Interviewer: What is the target?

Designer: L-threonylcarbamoyladenylate synthase from Nitrososphaerota, possibly just one domain of it. The binder is a 77-residue minibinder.

Interviewer: These are the starting sequences.

Target: MRLLKVSREAIRLAALVVRDGGLVVYPTDTVYGLGCNPLDDVAVSRAFFLKGRKDVPVPILGDSMESLERVAEFDEVAYEFCSAFWPGALSVVLPKRLPLERVTCGGPTVAVRIPASQVAIELARLSGGLLVGTSANVSGEPPAFDVLELDKRIAEGVDMILDGGRCAHRTPSTVVRIDGKSIKVLREGAVSVNAIKRRIEDLGLDLKLE

Binder: SYREQRESFELVRELALELRASQQERLRANRREHPGGGPAARELDASALRIISRLGEAAREAEALEEEAAALEEAEQ

Predicted structure:
């Protein structure tokens, strides 16, 4: 059986699996994630194959701003914006700092997030600070909010599953793209557009919502 | 406490061995489904073998730490 209940010990084993090029299903604040080392193109390709995912980039979760700065470019406004929402259910698309060929599908940007999940943060930290954070479902099918909802293809294809119970939000993260002084909501999820507008106003950020 | 440490290392050892056994069965199943091999099949085998080896190492390290904690637990009494 490749399913372990979340514990400090199970998370350490999951990180070992990730560091050695393995695939792990883990709970987040939103949905169950499918994770691997984002810098390991072979592991990322295997995750794409398992999901039936074609040329659609997947996001990277980080344990900290320091870790995410290694893969994404944060100007002052973007940094302040992200710091106001992270840890949280908001993914931000930014220019990439590294080739990241597989995870970005060769594109110029990368989606990043610090999740509001101690399990996901600790797994990322022990795995080198970064973790692929795509949903643990076959592409085009519903996400899983509990391990019992995992598609058999996903459950059988990964190297390990961390069972952390049911996800708190039960809604995917909100995705925005920041491009200079412009911010565009690409997908409204757990963080509402109104919450984003309010925080921009409260912080006096030089960002114009499209 | 040393008892809590021993119990934690025992759990790591048991979980690593259970996961290793599952990976070994997965490797055998993959080989049955892809008897001709190929670049993709060989890559899957190499990944599984690396994880199997690493889990074996983790189990042995946990066993050694478990024994050390047990000795300290006994000395504490």
């Amino acid at each position: 059986m490749r399913l372990l209940k979340v514990s400090r010990e199970a998370i350490r084993l999951a990180a070992l699996v990730v560091r050695d090029g393995g695939l792990v299903v883990y709970p987040t604040d939103t949905v169950y994630g499918l994770g691997c080392n984002p810098l390991d193109d072979v592991a990322v390709s295997r995750a794409f194959f398992l999901k039936g995912r074609k040329d659609v980039p997947v996001p990277i979760l980080g344990d900290s701003m320091e870790s995410l700065e290694r893969v994404a470019e944060f100007d002052e406004v973007a940094y302040e914006f992200c710091s106001a929402f992270w840890p949280g259910a908001l993914s931000v698309v930014l220019p990439k700092r590294l080739p990241l060929e597989r995870v970005t599908c060769g594109g110029p940007t990368v989606a990043v997030r610090i999740p509001a999940s101690q399990v996901a943060i600790e797994l990322a930290r022990l795995s080198g600070g970064l973790l692929v954070g795509t949903s643990a479902n076959v592409s085009g099918e519903p996400p899983a909010f509990d391990v019992l909802e995992l598609d058999k293809r996903i459950a059988e294809g990964v190297d390990m599953i961390l069972d952390g119970g049911r996800c708190a939000h039960r809604t995917p993260s909100t995705v925005v793209r920041i491009d200079g002084k412009s911010i565009k909501v690409l997908r409204e999820g757990a963080v509402s557009v109104n919450a984003i507008k309010r925080r921009i106003e409260d912080l006096g950020l030089d960002l114009k919502l499209e | 406490s040393y008892r809590e440490q021993r119990e934690s290392f025992e759990l790591v050892r048991e979980l690593a061995l259970e996961l290793r056994a599952s990976q070994q069965e997965r490797l055998r199943a993959n080989r049955r489904e892809h008897p001709g091999g190929g670049p993709a099949a060989r890559e899957l085998d190499a990944s599984a073998l690396r994880i199997i080896s690493r889990l074996g190492e983790a189990a042995r390290e946990a066993e050694a730490l478990e024994e050390e904690a047990a000795a300290l637990e006994e000395a504490e009494q």

Where do they meet?

Designer: Two binder helices cover a nonpolar patch formed by the target's Leu4, Leu13, Leu16, Val17 and Met160, bordered by its charged Arg2, Glu9, Asp20, Arg46 and Asp159. Every structure and binding effect here is computed, not measured.

Interviewer: Each round edits the template, the best design so far. What does S8N do?

Designer: Ser8, in the binder's first helix, hydrogen bonds to the target's Arg8 and Glu9. Predicted binding is much weaker with asparagine, and no reliable pose emerges. The longer amide may not suit serine's bonding geometry.

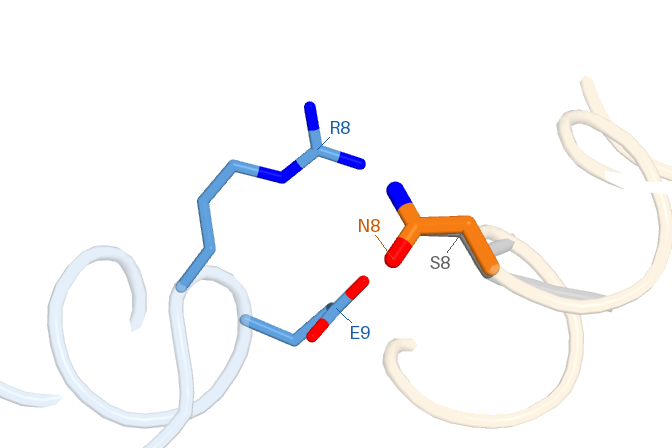
S8N overlaid on the template's pose near target Arg8 and Glu9, with the old side chain gray, the new orange and target residues blue. These views use one predicted model apiece and draw its polar contacts as dashes; the text counts only contacts that most of the models share.

Interviewer: And S8N/L19K/E43V?

Designer: Besides changing Ser8, this replaces Leu19, which lies against the target's Arg2 and Met160, and Glu43, which meets its Val42. The combination is expected to hurt, and its placement is uncertain. Lysine near Arg2 could be repelled, but the substitutions' effects cannot be separated.

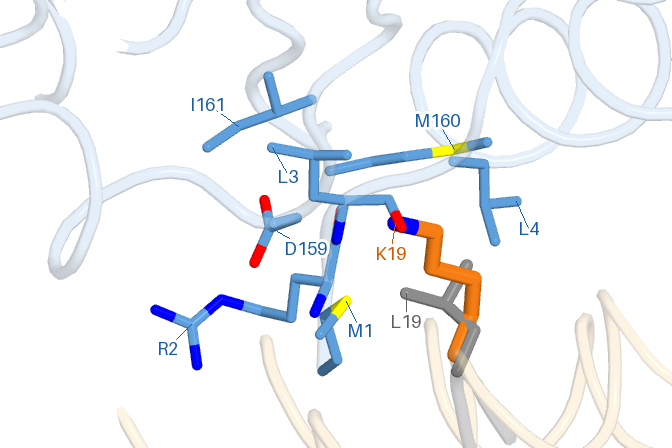
L19K overlaid on the template's pose near target Arg2, Leu4 and Met160.

Interviewer: What about A58Y?

Designer: Ala58, in the second helix, only grazes the target's Leu13 and Leu16. Tyrosine is predicted to be very harmful, with no dependable binding arrangement. There is probably too little room for a ring.

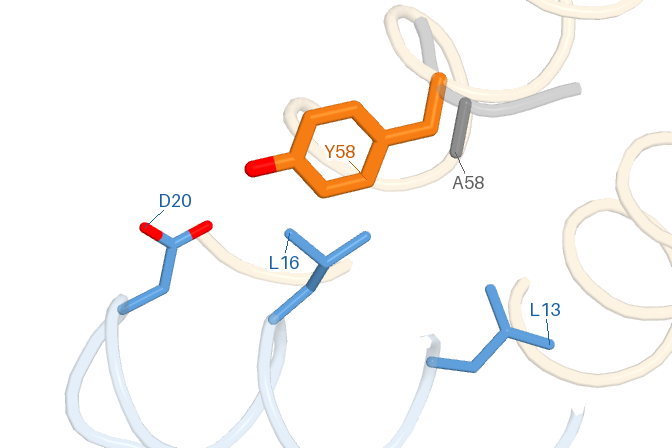
A58Y with target Leu13, Leu16 and Asp20.

Interviewer: How does R54F fare?

Designer: The binder's Arg54 rests against the target's Leu16 and Asp20, forming a salt bridge with the latter. Predicted affinity decreases sharply, and the pose becomes uncertain. Phenylalanine could cover a leucine but cannot pair with a carboxylate, which likely matters.

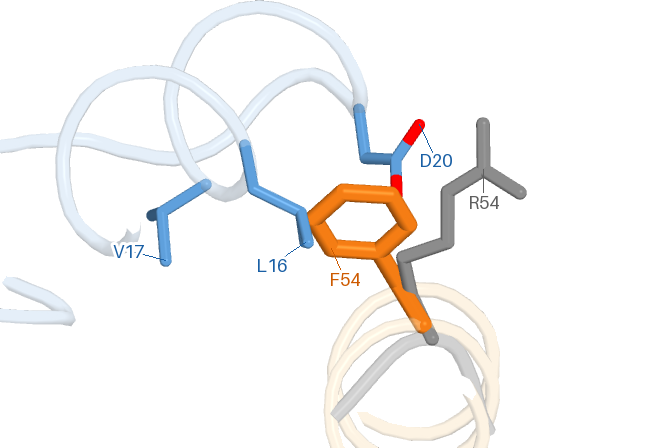
R54F overlaid on the template's pose near target Leu16, Val17 and Asp20.

Interviewer: What happens with L44F?

Designer: Leu44, on the second helix, leans on the target's Arg46. The substitution is computed to be unfavorable, without a trustworthy pose. A rigid ring may fit that arginine less well than leucine does.

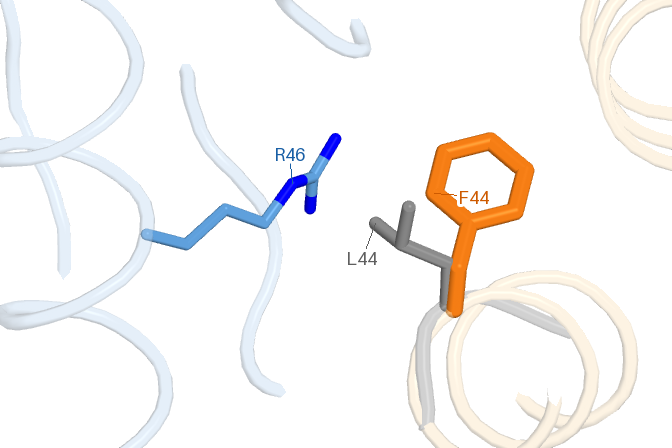
L44F overlaid on the template's pose beside target Arg46.

Interviewer: And L55A?

Designer: The binder's Leu55 makes only glancing contact with the target's Leu13. Alanine is expected to hurt greatly, leaving the docking unresolved. So slight a contact doesn't explain that; perhaps leucine helps hold the binder's helices together.

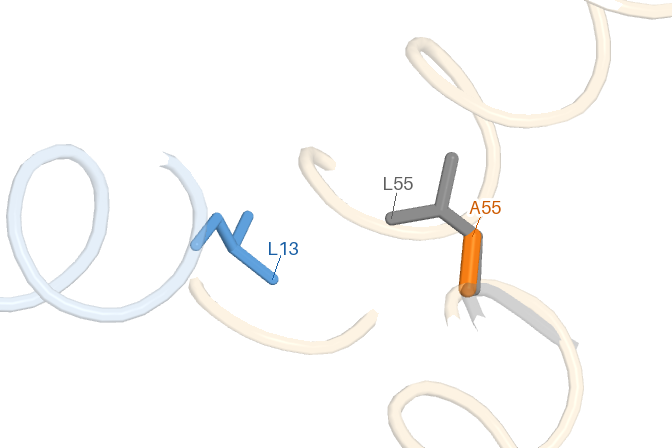
L55A overlaid on the template's pose near target Leu13.

Interviewer: What does R26E bring?

Designer: The binder's Arg26 forms a salt bridge with the target's Asp159 and a hydrogen bond to its Gly157 backbone, though it sits near the like-charged Arg46. With glutamate, predicted binding is far weaker and no clear pose appears. Repulsion from Asp159 and loss of those bonds probably outweigh any attraction to Arg46.

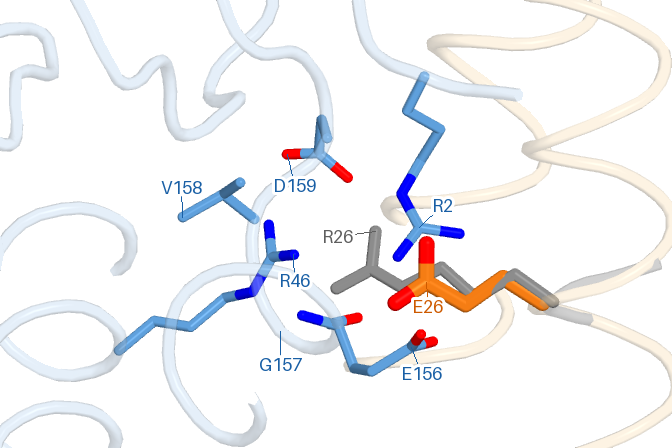
R26E overlaid on the template's pose near target Arg46, Gly157 and Asp159.

Interviewer: What about S22D?

Designer: Ser22, in the first helix, touches the target's Arg2. Predicted affinity increases greatly, making this the template. Asp22 contacts the target's Met1 and Arg2 and forms a salt bridge with the arginine, the likely source of the gain. The binder's Leu19 also reaches target Leu4 and Leu13, and Arg26 trades its backbone bond from Gly157 to Val158. Two other hydrogen bonds go: binder Ser8 to target Arg8, and binder Gln23 to the target's Asp159 backbone.

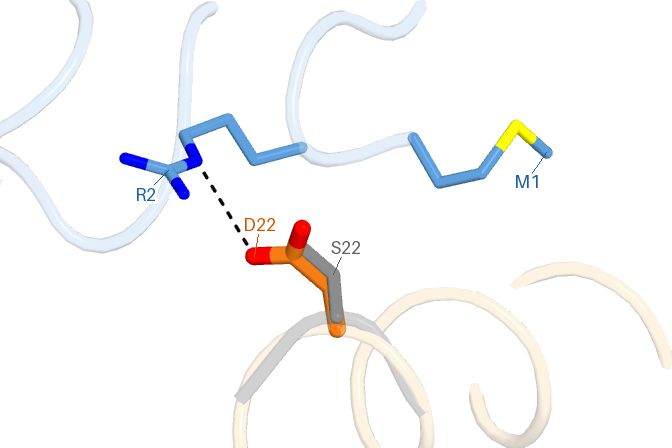
S22D with target Met1 and Arg2.

Interviewer: How does S47T do?

Designer: Ser47, in the second helix, just brushes the target's Gly21 and Arg46. Threonine is predicted to be very helpful and joins Asp22 in the template. It settles against Gly21, while the binder's Leu44 and Ile51 pick up contacts with target Arg46 and Val17 respectively, as in the starting design. The added methyl plausibly fills space left open by glycine.

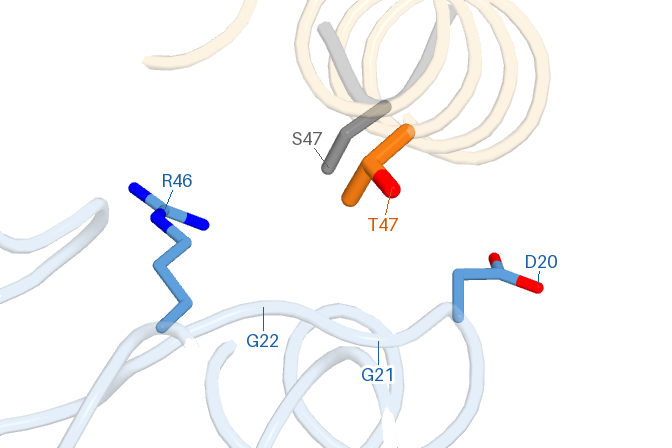
S47T with target Asp20, Gly21, Gly22 and Arg46.

Interviewer: And A75L?

Designer: Ala75, near the binder's end, has no lasting contact with the target. The substitution is predicted to be harmless, but offers no gain and is not kept. Leucine makes no consistent contact either, presumably being too distant.

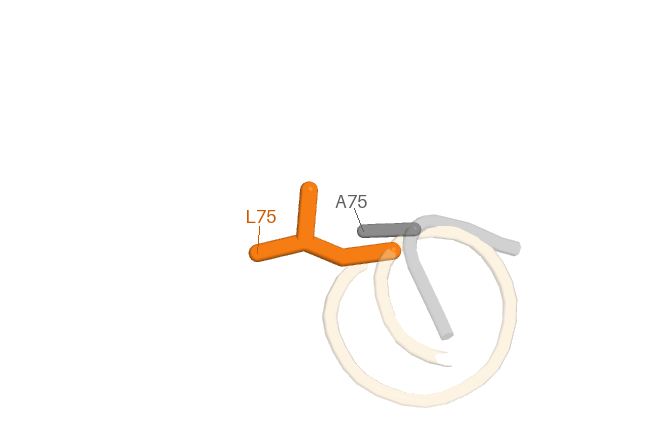
A75L, with no target residue near enough to draw.

Interviewer: What happens with R54L?

Designer: This again replaces the arginine that meets the target's Leu16 and Asp20. It is computed to be highly unfavorable, and the binder cannot be placed reliably. As with phenylalanine, nonpolar contact apparently cannot replace the salt bridge.

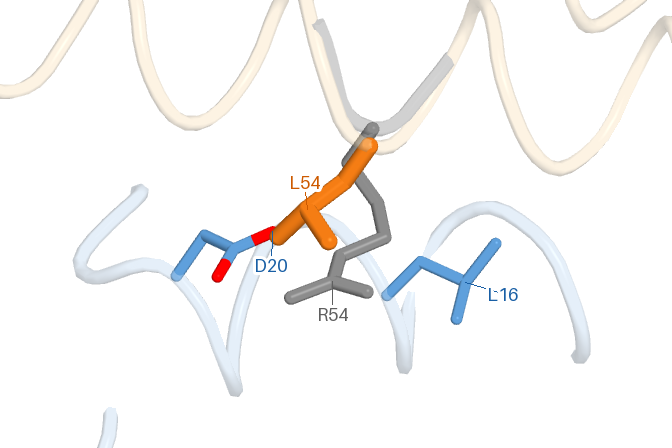
R54L overlaid on the template's pose near target Leu16 and Asp20.

Interviewer: What about V12T/L17E/E18Q?

Designer: In the first helix, Val12 lies against the target's Glu9, Leu17 makes no consistent target contact, and Glu18 skims its Met1. Predicted binding is stronger, so all three enter the template. Thr12 only grazes target Glu9 and Leu13, Glu17 stays clear, Gln18 still skims Met1, and the binder's Leu15 loses contact with Leu13. These contacts don't explain the gain, and no single substitution can be credited.

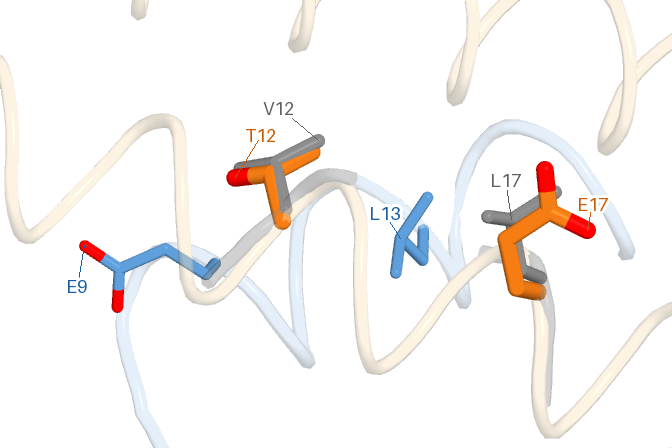
V12T and L17E with target Glu9 and Leu13.

Interviewer: How does A16Y fare?

Designer: The binder's Ala16 sits against the target's Leu13. Tyrosine is expected to hurt badly and yields no convincing pose. Where a methyl already reaches the target, a ring probably crowds the interface.

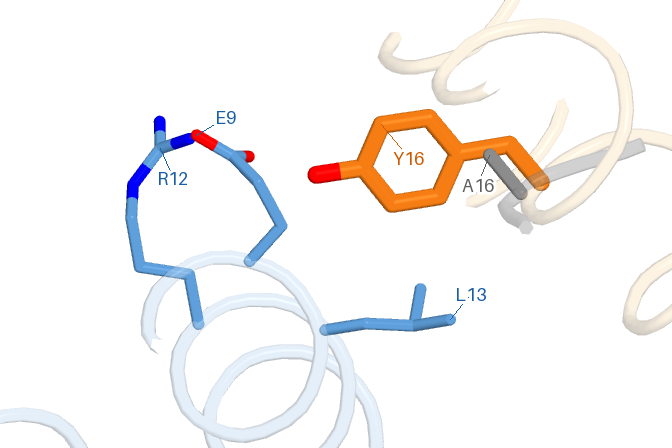
A16Y with target Glu9, Arg12 and Leu13.

Interviewer: And L19D/D22K/R54E?

Designer: The binder's Leu19 contacts target Arg2, Leu4, Leu13 and Met160, while Asp22 pairs with Arg2 and Arg54 with Asp20. Predicted affinity decreases steeply, and the pose is undetermined. Putting charge in a nonpolar patch and turning two salt bridges into repulsions could each contribute, though their shares are unknown.

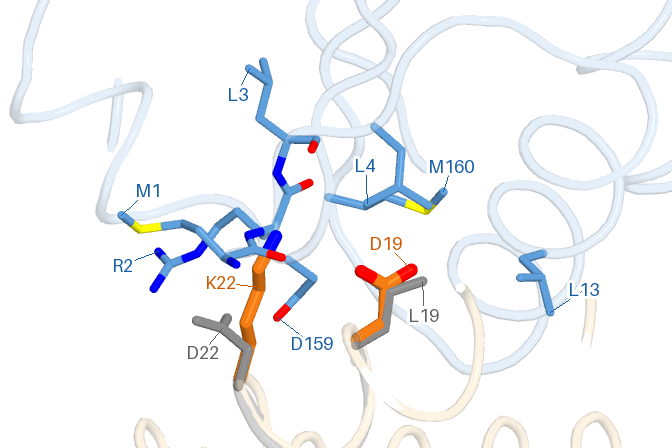
L19D and D22K overlaid on the template's pose near target Arg2, Leu4, Leu13 and Met160.

Interviewer: What does L55V do?

Designer: Leu55 is the binder residue that lightly touches target Leu13. Valine is predicted to be very harmful. It makes no lasting target contact, and binder Leu19 and Arg26 lose their packing against target Leu4 and Arg2 respectively. Since alanine also fares poorly, leucine's length may support the arrangement of the helices.

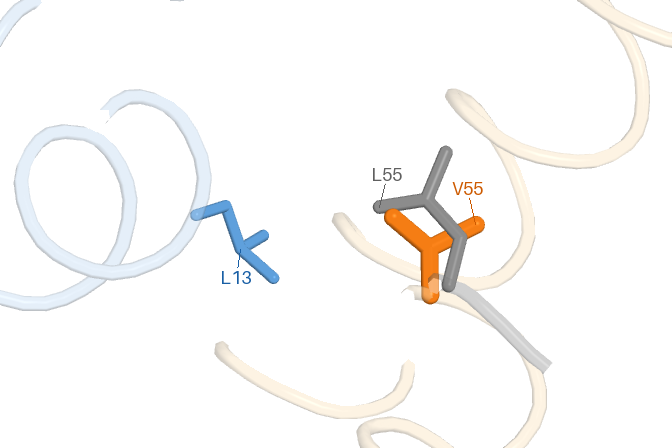
L55V with target Leu13.

Interviewer: Which design is best overall?

Designer: The one carrying V12T/L17E/E18Q/S22D/S47T. Its predicted binding is far stronger than the start's, and its interface is modelled with confidence.

Final binder: SYREQRESFELTRELAEQLRADQQERLRANRREHPGGGPAARELDATALRIISRLGEAAREAEALEEEAAALEEAEQ

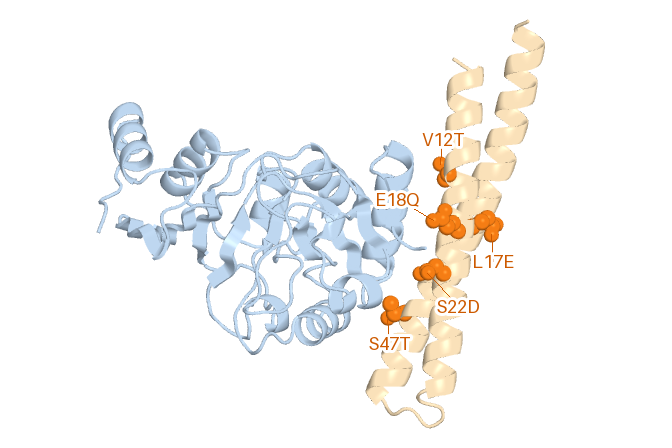
The final complex, with the target pale blue, the binder pale orange and side chains that differ from the start as orange spheres.

Interviewer: So what does this target want from a binder?

Designer: The predictions favor a nonpolar center bordered by matched charges. The binder's Leu15, Ala16, Leu19 and Ile51 cover the patch around target Leu4, Leu13, Val17 and Met160. Around it, they favor aspartate at binder position 22 for target Arg2, and arginines at 26 and 54 for target Asp159 and Asp20. Fit matters too: serine at 8 beside target Glu9, threonine at 47 against target Gly21, and leucines at 44 and 55. They argue against aromatic rings at binder positions 16, 44 and 58, asparagine at 8, shorter side chains at 55, and substitutions that break the salt bridges.